Designing a minibinder against XisI

The starting design is a helical minibinder of 94 residues, directed at the bacterial protein XisI.

Starting design: GLTRAERDFLSEEGKEDRDELVDKLERILNIEPESAEELERLRRALREAIKGYGLSSREEQLEIFRRYGVDLSDEQLSDFLMAVRTRIAAFAAR

Target: MEEVSRLRNIIEKVLREHAEFYRAANAQHSDENMVEVVFDREGDHYVLFNIAWEGYQRTHYTVVHLDIIGGKIWIQKDSTEEGVATDLEKYGVPKDKIVLAFKSPALRKYTEYAAA

Backbone model:
């Protein structure tokens, strides 16, 4: 089935677009700052992360983490301003193929997305 | 010191952008207030914390939230700071 392959391509495109956006927003900072993606197509784990120095403070955190589980995109974390679910829908991923995994299972039924 | 973009964003010129960011930060931080009162406290904390951007340490920022009864994790604070920095960059690009 080509459907999972399509989901992988959409995920990678969306995460790369966000990485480019954040890199541009931070272009005038230290060479040691980075906004990068890690794609594991074998396990279907897709991560956008940020590393920065701000004086003596180090930040290292995940901006977005998406998994493909059971033919659906599970949004494990999403700190983007507009939300990645909207971007996925714009590329043609239907709402019933998206799980807001950062919400507790009991609360997912009150969203317009899949519960699992 | 603050950059020109940061000063402009924190001035009256940036008020609409700051208000828009406050509206989105509840979702960005994945906080679900249980009452209208908790929501109002969260929004006041967010407004004050945004105004302290670039002027406050991470610990000072956490203290601002605590004064309003909001306890952010270290990851949530990083999400907050990134959201503010990103909005300032977008504001300056206009």
């Amino acid at each position: 089935m080509e459907e999972v392959s399509r989901l992988r391509n959409i995920i990678e495109k969306v995460l790369r677009e966000h990485a480019e956006f954040y890199r541009a927003a931070n272009a005038q900072h230290s060479d040691e700052n980075m906004v990068e993606v890690v794609f594991d197509r074998e396990g279907d784990h897709y991560v956008l992360f940020n590393i920065a120095w701000e004086g003596y403070q180090r930040t290292h955190y995940t901006v977005v983490h998406l998994d493909i589980i059971g033919g659906k995109i599970w949004i494990q974390k999403d700190s983007t301003e507009e939300g990645v679910a909207t971007d996925l829908e714009k590329y043609g991923v239907p709402k019933d193929k998206i799980v807001l995994a950062f919400k507790s299972p009991a609360l997912r039924k009150y969203t317009e997305y899949a519960a699992a | 010191g603050l950059t020109r973009a940061e000063r402009d964003f924190l001035s009256e010129e940036g008020k609409e952008d700051r208000d828009e960011l406050v509206d989105k930060l509840e979702r960005i931080l994945n906080i679900e207030p249980e009452s209208a009162e908790e929501l109002e406290r969260l929004r006041r904390a967010l407004r004050e914390a945004i105004k302290g951007y670039g002027l406050s340490s991470r610990e000072e920022q956490l203290e601002i939230f605590r004064r309003y009864g909001v306890d952010l994790s270290d990851e949530q604070l990083s999400d907050f700071l990134m959201a503010v920095r990103t909005r300032i960059a977008a504001f300056a690009a206009r």

All structures and outcomes here are computed predictions, and none has been measured.

Binder helix 2 lies along a target loop: Lys24 pairs with the target's Glu81 and Glu82, Arg27 hydrogen-bonds to the loop's backbone, and Ile28 rests against its Ser79 and Glu81. On binder helix 5, Glu75 and Asp79 pair with target Lys77, Arg87 pairs with target Glu81, and Arg85 hydrogen-bonds to target Asn26. Binder Ser78, Met82 and Thr86 cover a largely aromatic patch formed by the target's Phe21, Tyr22, Asn50 and Tyr61.

Each mutant is made from, and compared with, the best design so far, called the incumbent. Substitutions always refer to the binder.

1. The mutant Arg27→Gln, Glu32→Asp is predicted to behave as a binder equivalent to the incumbent. Gln27 gives up arginine's hydrogen bonds to the backbone of target Thr80 and Glu81, while the shorter Asp32 keeps the salt bridge to target Lys103. Those backbone bonds appear dispensable. Neither substitution is kept.

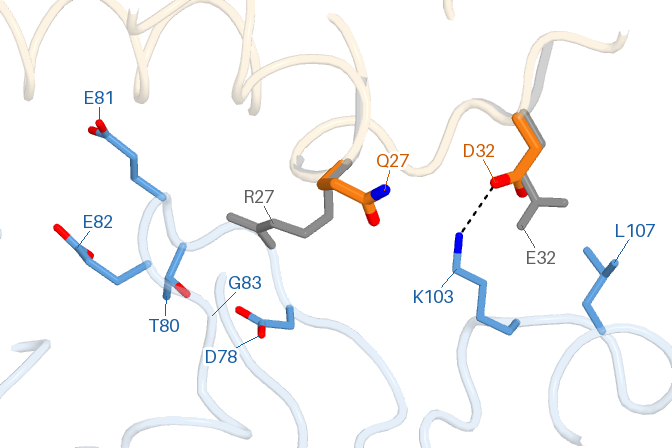
Arg27→Gln and Glu32→Asp near target Thr80, Glu81 and Lys103, with old side chains gray, new ones orange and target residues blue. Throughout, dashed lines are the polar contacts of just the one model drawn; the text counts only contacts that most of the models share.

2. It seems from the modelling that the Ile28→Asn, Met82→Gln mutant binds far less strongly than the incumbent. No reliable placement emerges. Ile28 lay against the target loop, and Met82 against target Tyr22, Asn50 and Tyr61. Polar amides are probably costly to bury in place of these greasy side chains, though either substitution could be responsible.

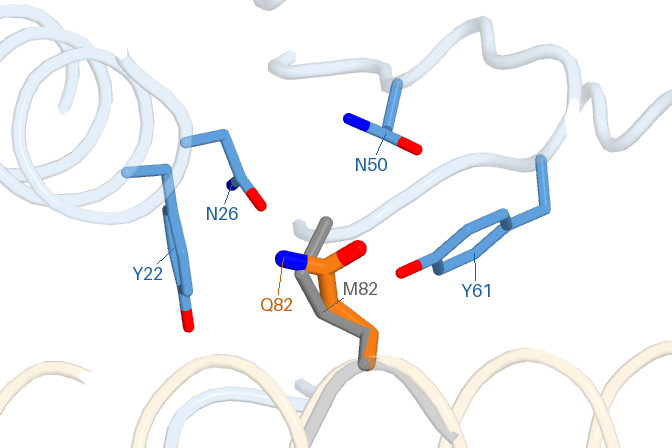
Met82→Gln, laid onto the earlier design's pose, with target Tyr22, Asn50 and Tyr61.

3. With Arg27→Asn and Arg85→Glu, predicted binding comes out much weaker, and the binder's position is uncertain. Both arginines donated hydrogen bonds to the target. Since mutant 1 tolerates losing Arg27, suspicion falls on position 85, where the charge is reversed beside target Asn26 and near the acidic Glu54.

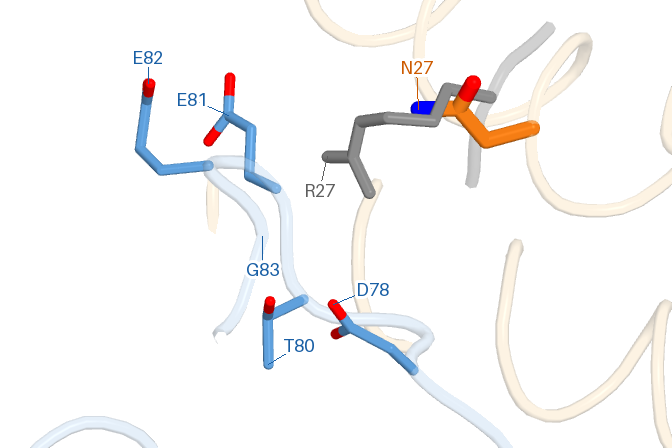
Arg27→Asn, superimposed on the earlier design's pose, beside target Thr80 and Glu81.

4. As for Arg85→Phe, the binder ends up binding far worse in the prediction, with no dependable docking. This single substitution shows that position 85 is sensitive. A phenyl ring cannot replace the hydrogen bond to target Asn26, and presumably suits these polar surroundings poorly.

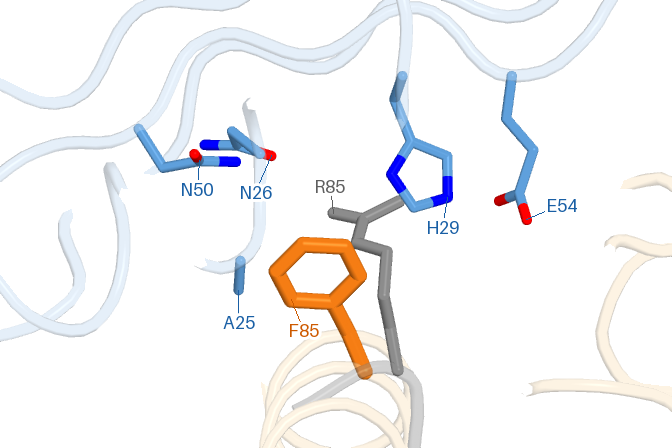
Arg85→Phe among target Asn26, His29 and Glu54.

5. The mutant Arg27→Asn, Met82→Trp is modelled as a binder on a par with the incumbent. Asn27 makes no lasting target contact, which again suggests that Arg27 can be spared. Trp82 keeps methionine's partners and also reaches target Asn26 and Val63, but binder Thr86 loses touch with target Phe21. A large aromatic evidently fits here, although the pair brings no net gain and is not retained.

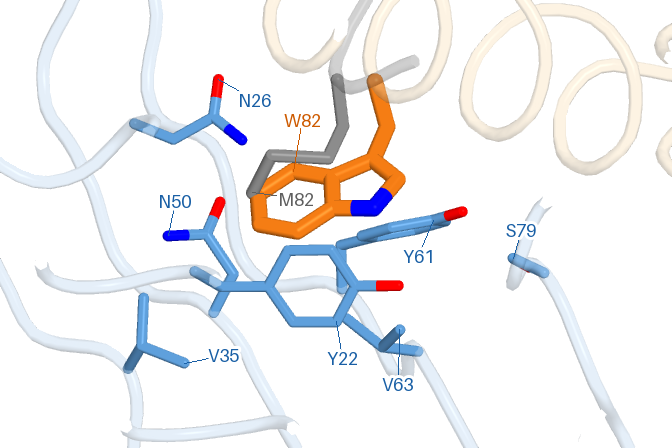
Met82→Trp with target Tyr22, Asn26, Asn50, Tyr61 and Val63.

6. It seems that the Leu21→Thr, Glu32→Val, Ser78→Ala mutant binds less strongly than the incumbent, and its predicted placement is unreliable. Leu21 only grazed target Glu81. Valine cannot form the salt bridge to target Lys103 that both acids at position 32 made, and alanine removes the hydroxyl beside target Tyr61. The effects cannot be separated.

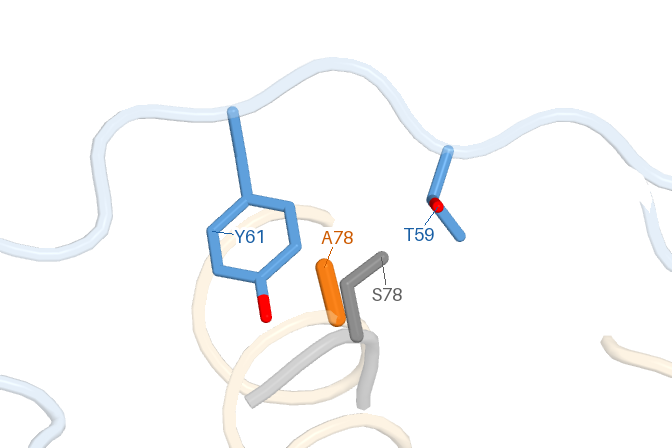
Ser78→Ala beside target Thr59 and Tyr61.

7. With Lys24→Glu and Glu75→Asp, computed binding comes out far weaker, without a settled pose. Lys24 paired with target Glu81 and Glu82, so an acid there probably turns attraction into repulsion. Asp75 keeps its charge but has less reach toward target Lys77, which may add to the loss.

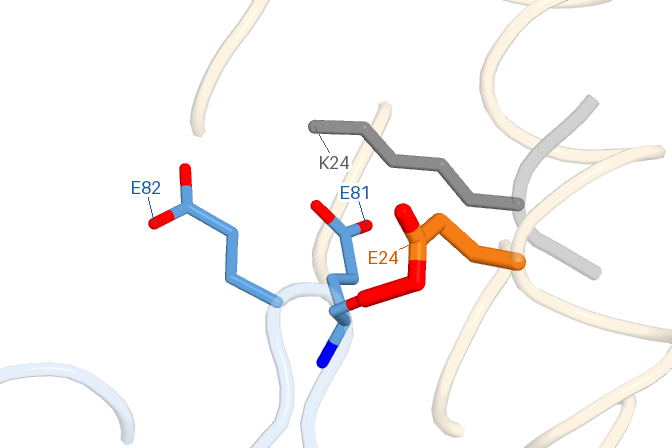
Lys24→Glu facing target Glu81 and Glu82.

8. As for Lys24→Ile, Tyr53→Arg and Glu75→Leu, the binder is expected to bind much worse, and cannot be placed with confidence. Tyr53 merely brushed target Glu54. The other substitutions remove the charges that paired with the target's acidic loop and Lys77. Together with mutant 7, this suggests that at least one of those pairings matters.

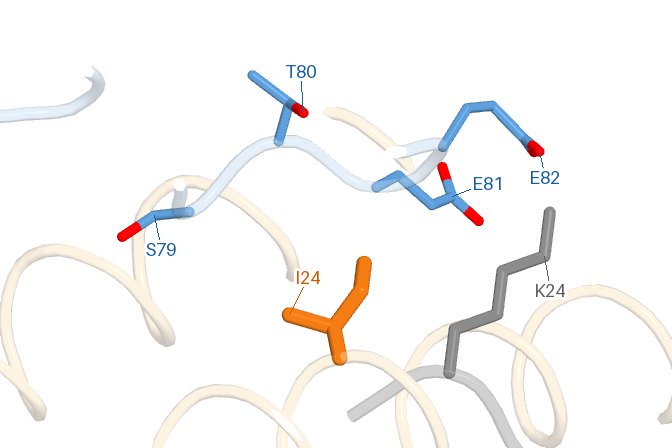
Lys24→Ile, laid onto the earlier design's pose, near target Glu81 and Glu82.

9. The mutant Arg27→Ala, Arg85→Val behaves in the prediction as a severely compromised binder, with no clear seat on the target. Neither new side chain can hydrogen-bond. Valine, like glutamate and phenylalanine, lacks arginine's long, positively charged arm, so position 85 is again the likelier cause.

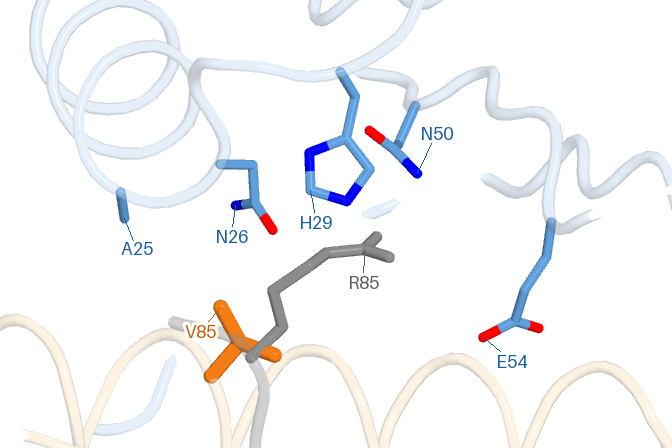
Arg85→Val near target Asn26, His29 and Glu54.

10. It seems that the Arg27→Asn, Arg58→Lys, Ser78→Glu mutant binds less strongly than the incumbent, judging from a prediction that leaves its position in doubt. Asn27 is tolerated in mutant 5, which points toward the other substitutions. Lysine may not reproduce the contact of Arg58 with target Gln57, or glutamate may fit poorly where a small serine met target Tyr61.

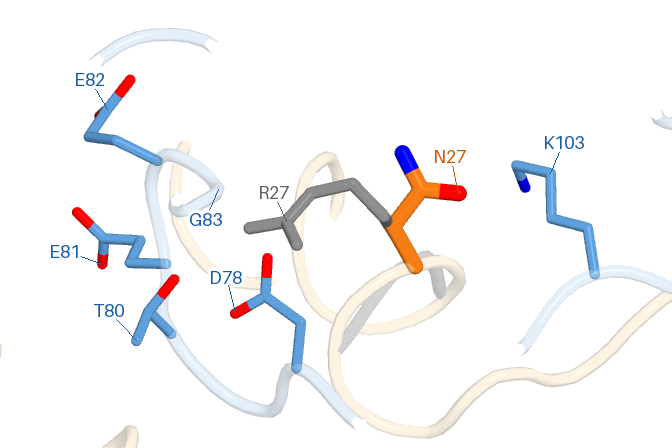
Arg27→Asn near target Asp78, Thr80 and Glu81.

11. With Asp79→Asn, predicted binding comes out about equal to the incumbent's. The neutral amide loses the salt bridge to target Lys77, but keeps the hydrogen bond to target Ser79 and now touches target Tyr61. Nearby contacts also rearrange, with binder Ile28 gaining a backbone hydrogen bond to target Ser79. Gains and losses apparently cancel, and the starting design remains the incumbent.

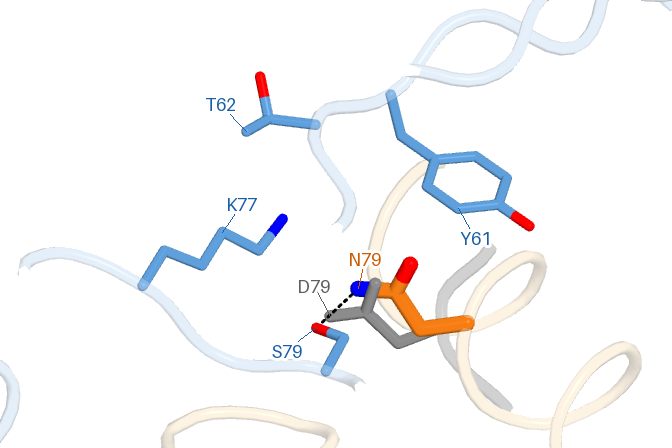
Asp79→Asn with target Tyr61, Lys77 and Ser79.

12. As for Ile28→Val, Ser78→Phe and Arg87→Gln, the modelled binder ends up binding far worse and finds no convincing orientation. Valine offers less surface to the target loop, phenylalanine may crowd target Tyr61, and glutamine cannot form the salt bridge to target Glu81. Any of these could contribute.

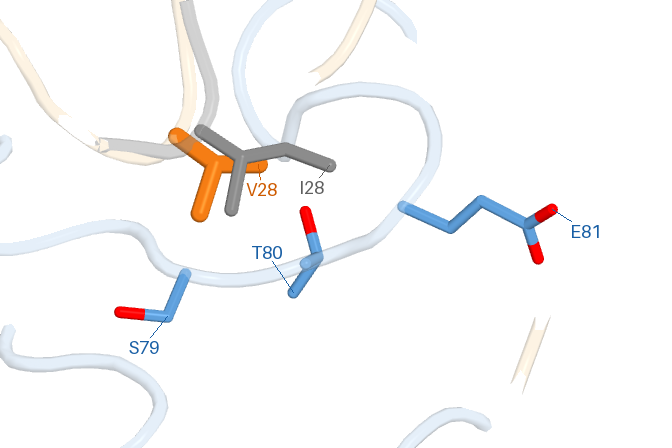
Ile28→Val beside target Ser79, Thr80 and Glu81.

13. The mutant Leu46→Phe, Met82→Phe is predicted to be an improved binder, and becomes the incumbent. Phe82 keeps the contacts with target Tyr22, Asn50 and Tyr61 and adds Val63. A rigid ring plausibly suits this aromatic patch, although the bulkier tryptophan gave no net gain in mutant 5. Position 46, in helix 3, has no steady target contact before or after, but may contribute through the binder's own fold.

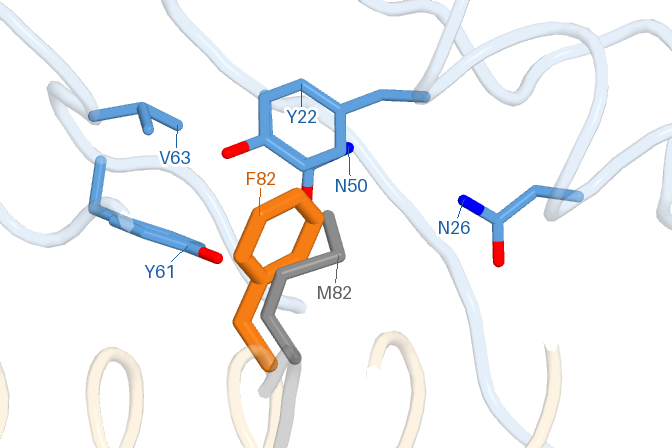
Met82→Phe among target Tyr22, Asn50, Tyr61 and Val63.

14. It seems that the Asp79→Glu mutant binds more strongly than the incumbent in the model, so it is carried forward. Glu79 holds both the salt bridge to target Lys77 and the hydrogen bond to target Ser79, and also leans on target Tyr61. Asn79 reached that ring too but lacked the charge, so the benefit probably lies in having both. Binder Glu75 also gains contact with target Tyr61, while Phe82 leaves target Val63.

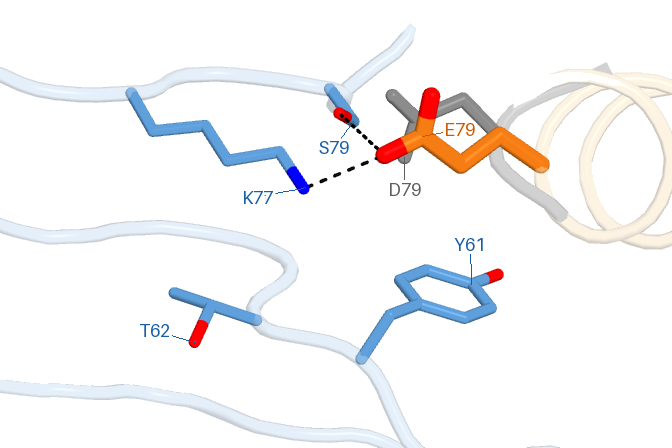
Asp79→Glu with target Tyr61, Lys77 and Ser79.

15. With Phe82→Glu and Arg85→Glu, predicted binding comes out far weaker than for the incumbent, and no trustworthy complex results. The first substitution puts a charge where a ring lay against target Tyr22 and Tyr61. The second removes an arginine that, in this incumbent, both hydrogen-bonds to target Asn26 and pairs with target Glu54. Desolvation and repulsion are plausible costs, and both substitutions are discarded.

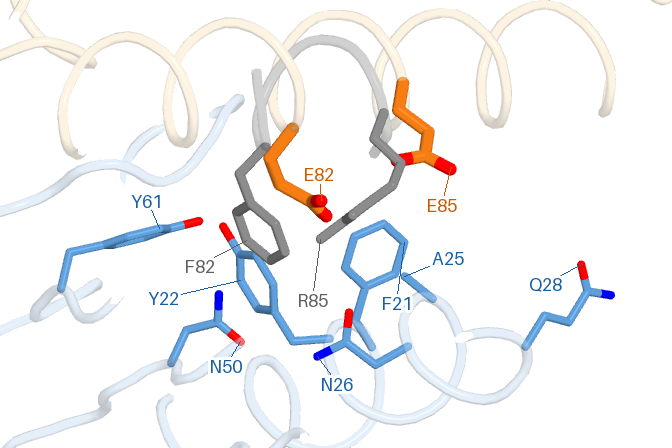
Phe82→Glu and Arg85→Glu near target Tyr22, Asn26, Asn50 and Tyr61.

16. As for Thr3→Ser, Val84→Leu and Arg87→His, the binder ends up binding better in the prediction, and all three are kept. His87 stays against target Glu81, with a hydrogen bond replacing the salt bridge. Positions 3 and 84 make no lasting target contact. Elsewhere, binder Arg27 gains a salt bridge to target Asp78 and touches target Phe102, while Phe82 moves off target Asn50 and Tyr61. The contacts do not reveal which substitution helps.

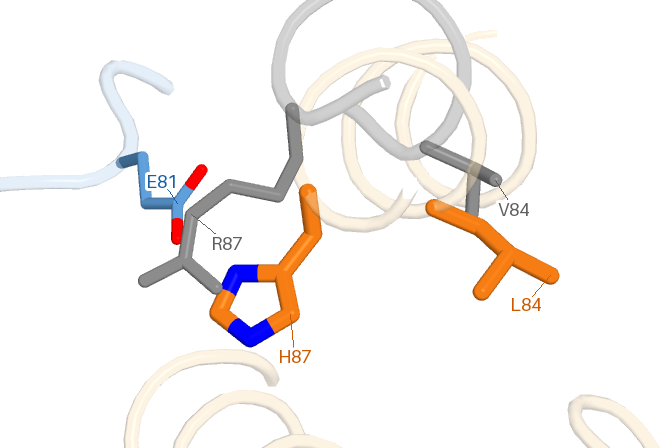
Arg87→His and Val84→Leu, with target Glu81.

Mutant 16 is the best design overall. It carries Thr3→Ser, Leu46→Phe, Asp79→Glu, Met82→Phe, Val84→Leu and Arg87→His, and is predicted to bind far better than the starting design, with a confidently modelled interface.

Final design: GLSRAERDFLSEEGKEDRDELVDKLERILNIEPESAEELERLRRAFREAIKGYGLSSREEQLEIFRRYGVDLSDEQLSEFLFALRTHIAAFAAR

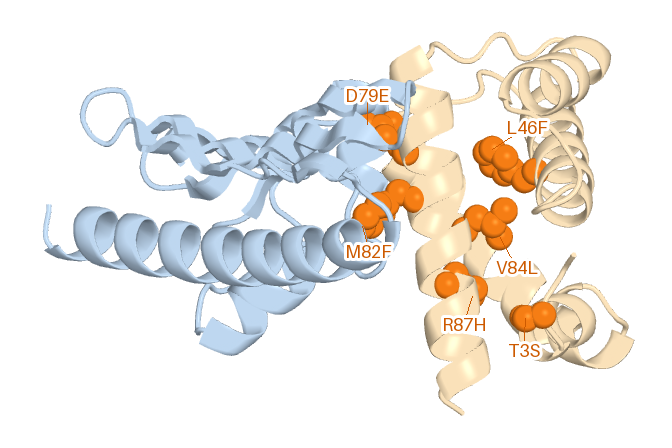
The final complex, with the target pale blue, the binder pale orange and side chains that differ from the start as orange spheres.

The predictions favor an interface carried by binder helices 5 and 2, with a hydrophobic centre ringed by matching charges. Position 82 does best in designs with phenylalanine, which finally lies against target Phe21, Tyr22 and Ala25. Position 79 favors glutamate, which spans target Lys77, Ser79 and Tyr61. Position 85 wants arginine, facing target His29 and Glu54, since every mutant replacing it fares far worse.

On evidence from combined substitutions only, the predictions also favor keeping binder Lys24 opposite the acidic loop, Ile28 against that loop, Glu75 beside target Lys77 and a small Ser78 beside target Tyr61. Position 32 accepts either acid, histidine serves at 87, and Arg27 is replaceable, at least in the starting design. The changes to avoid are polar or charged side chains at position 82, loss of Arg85, and acids facing the target's own acidic residues.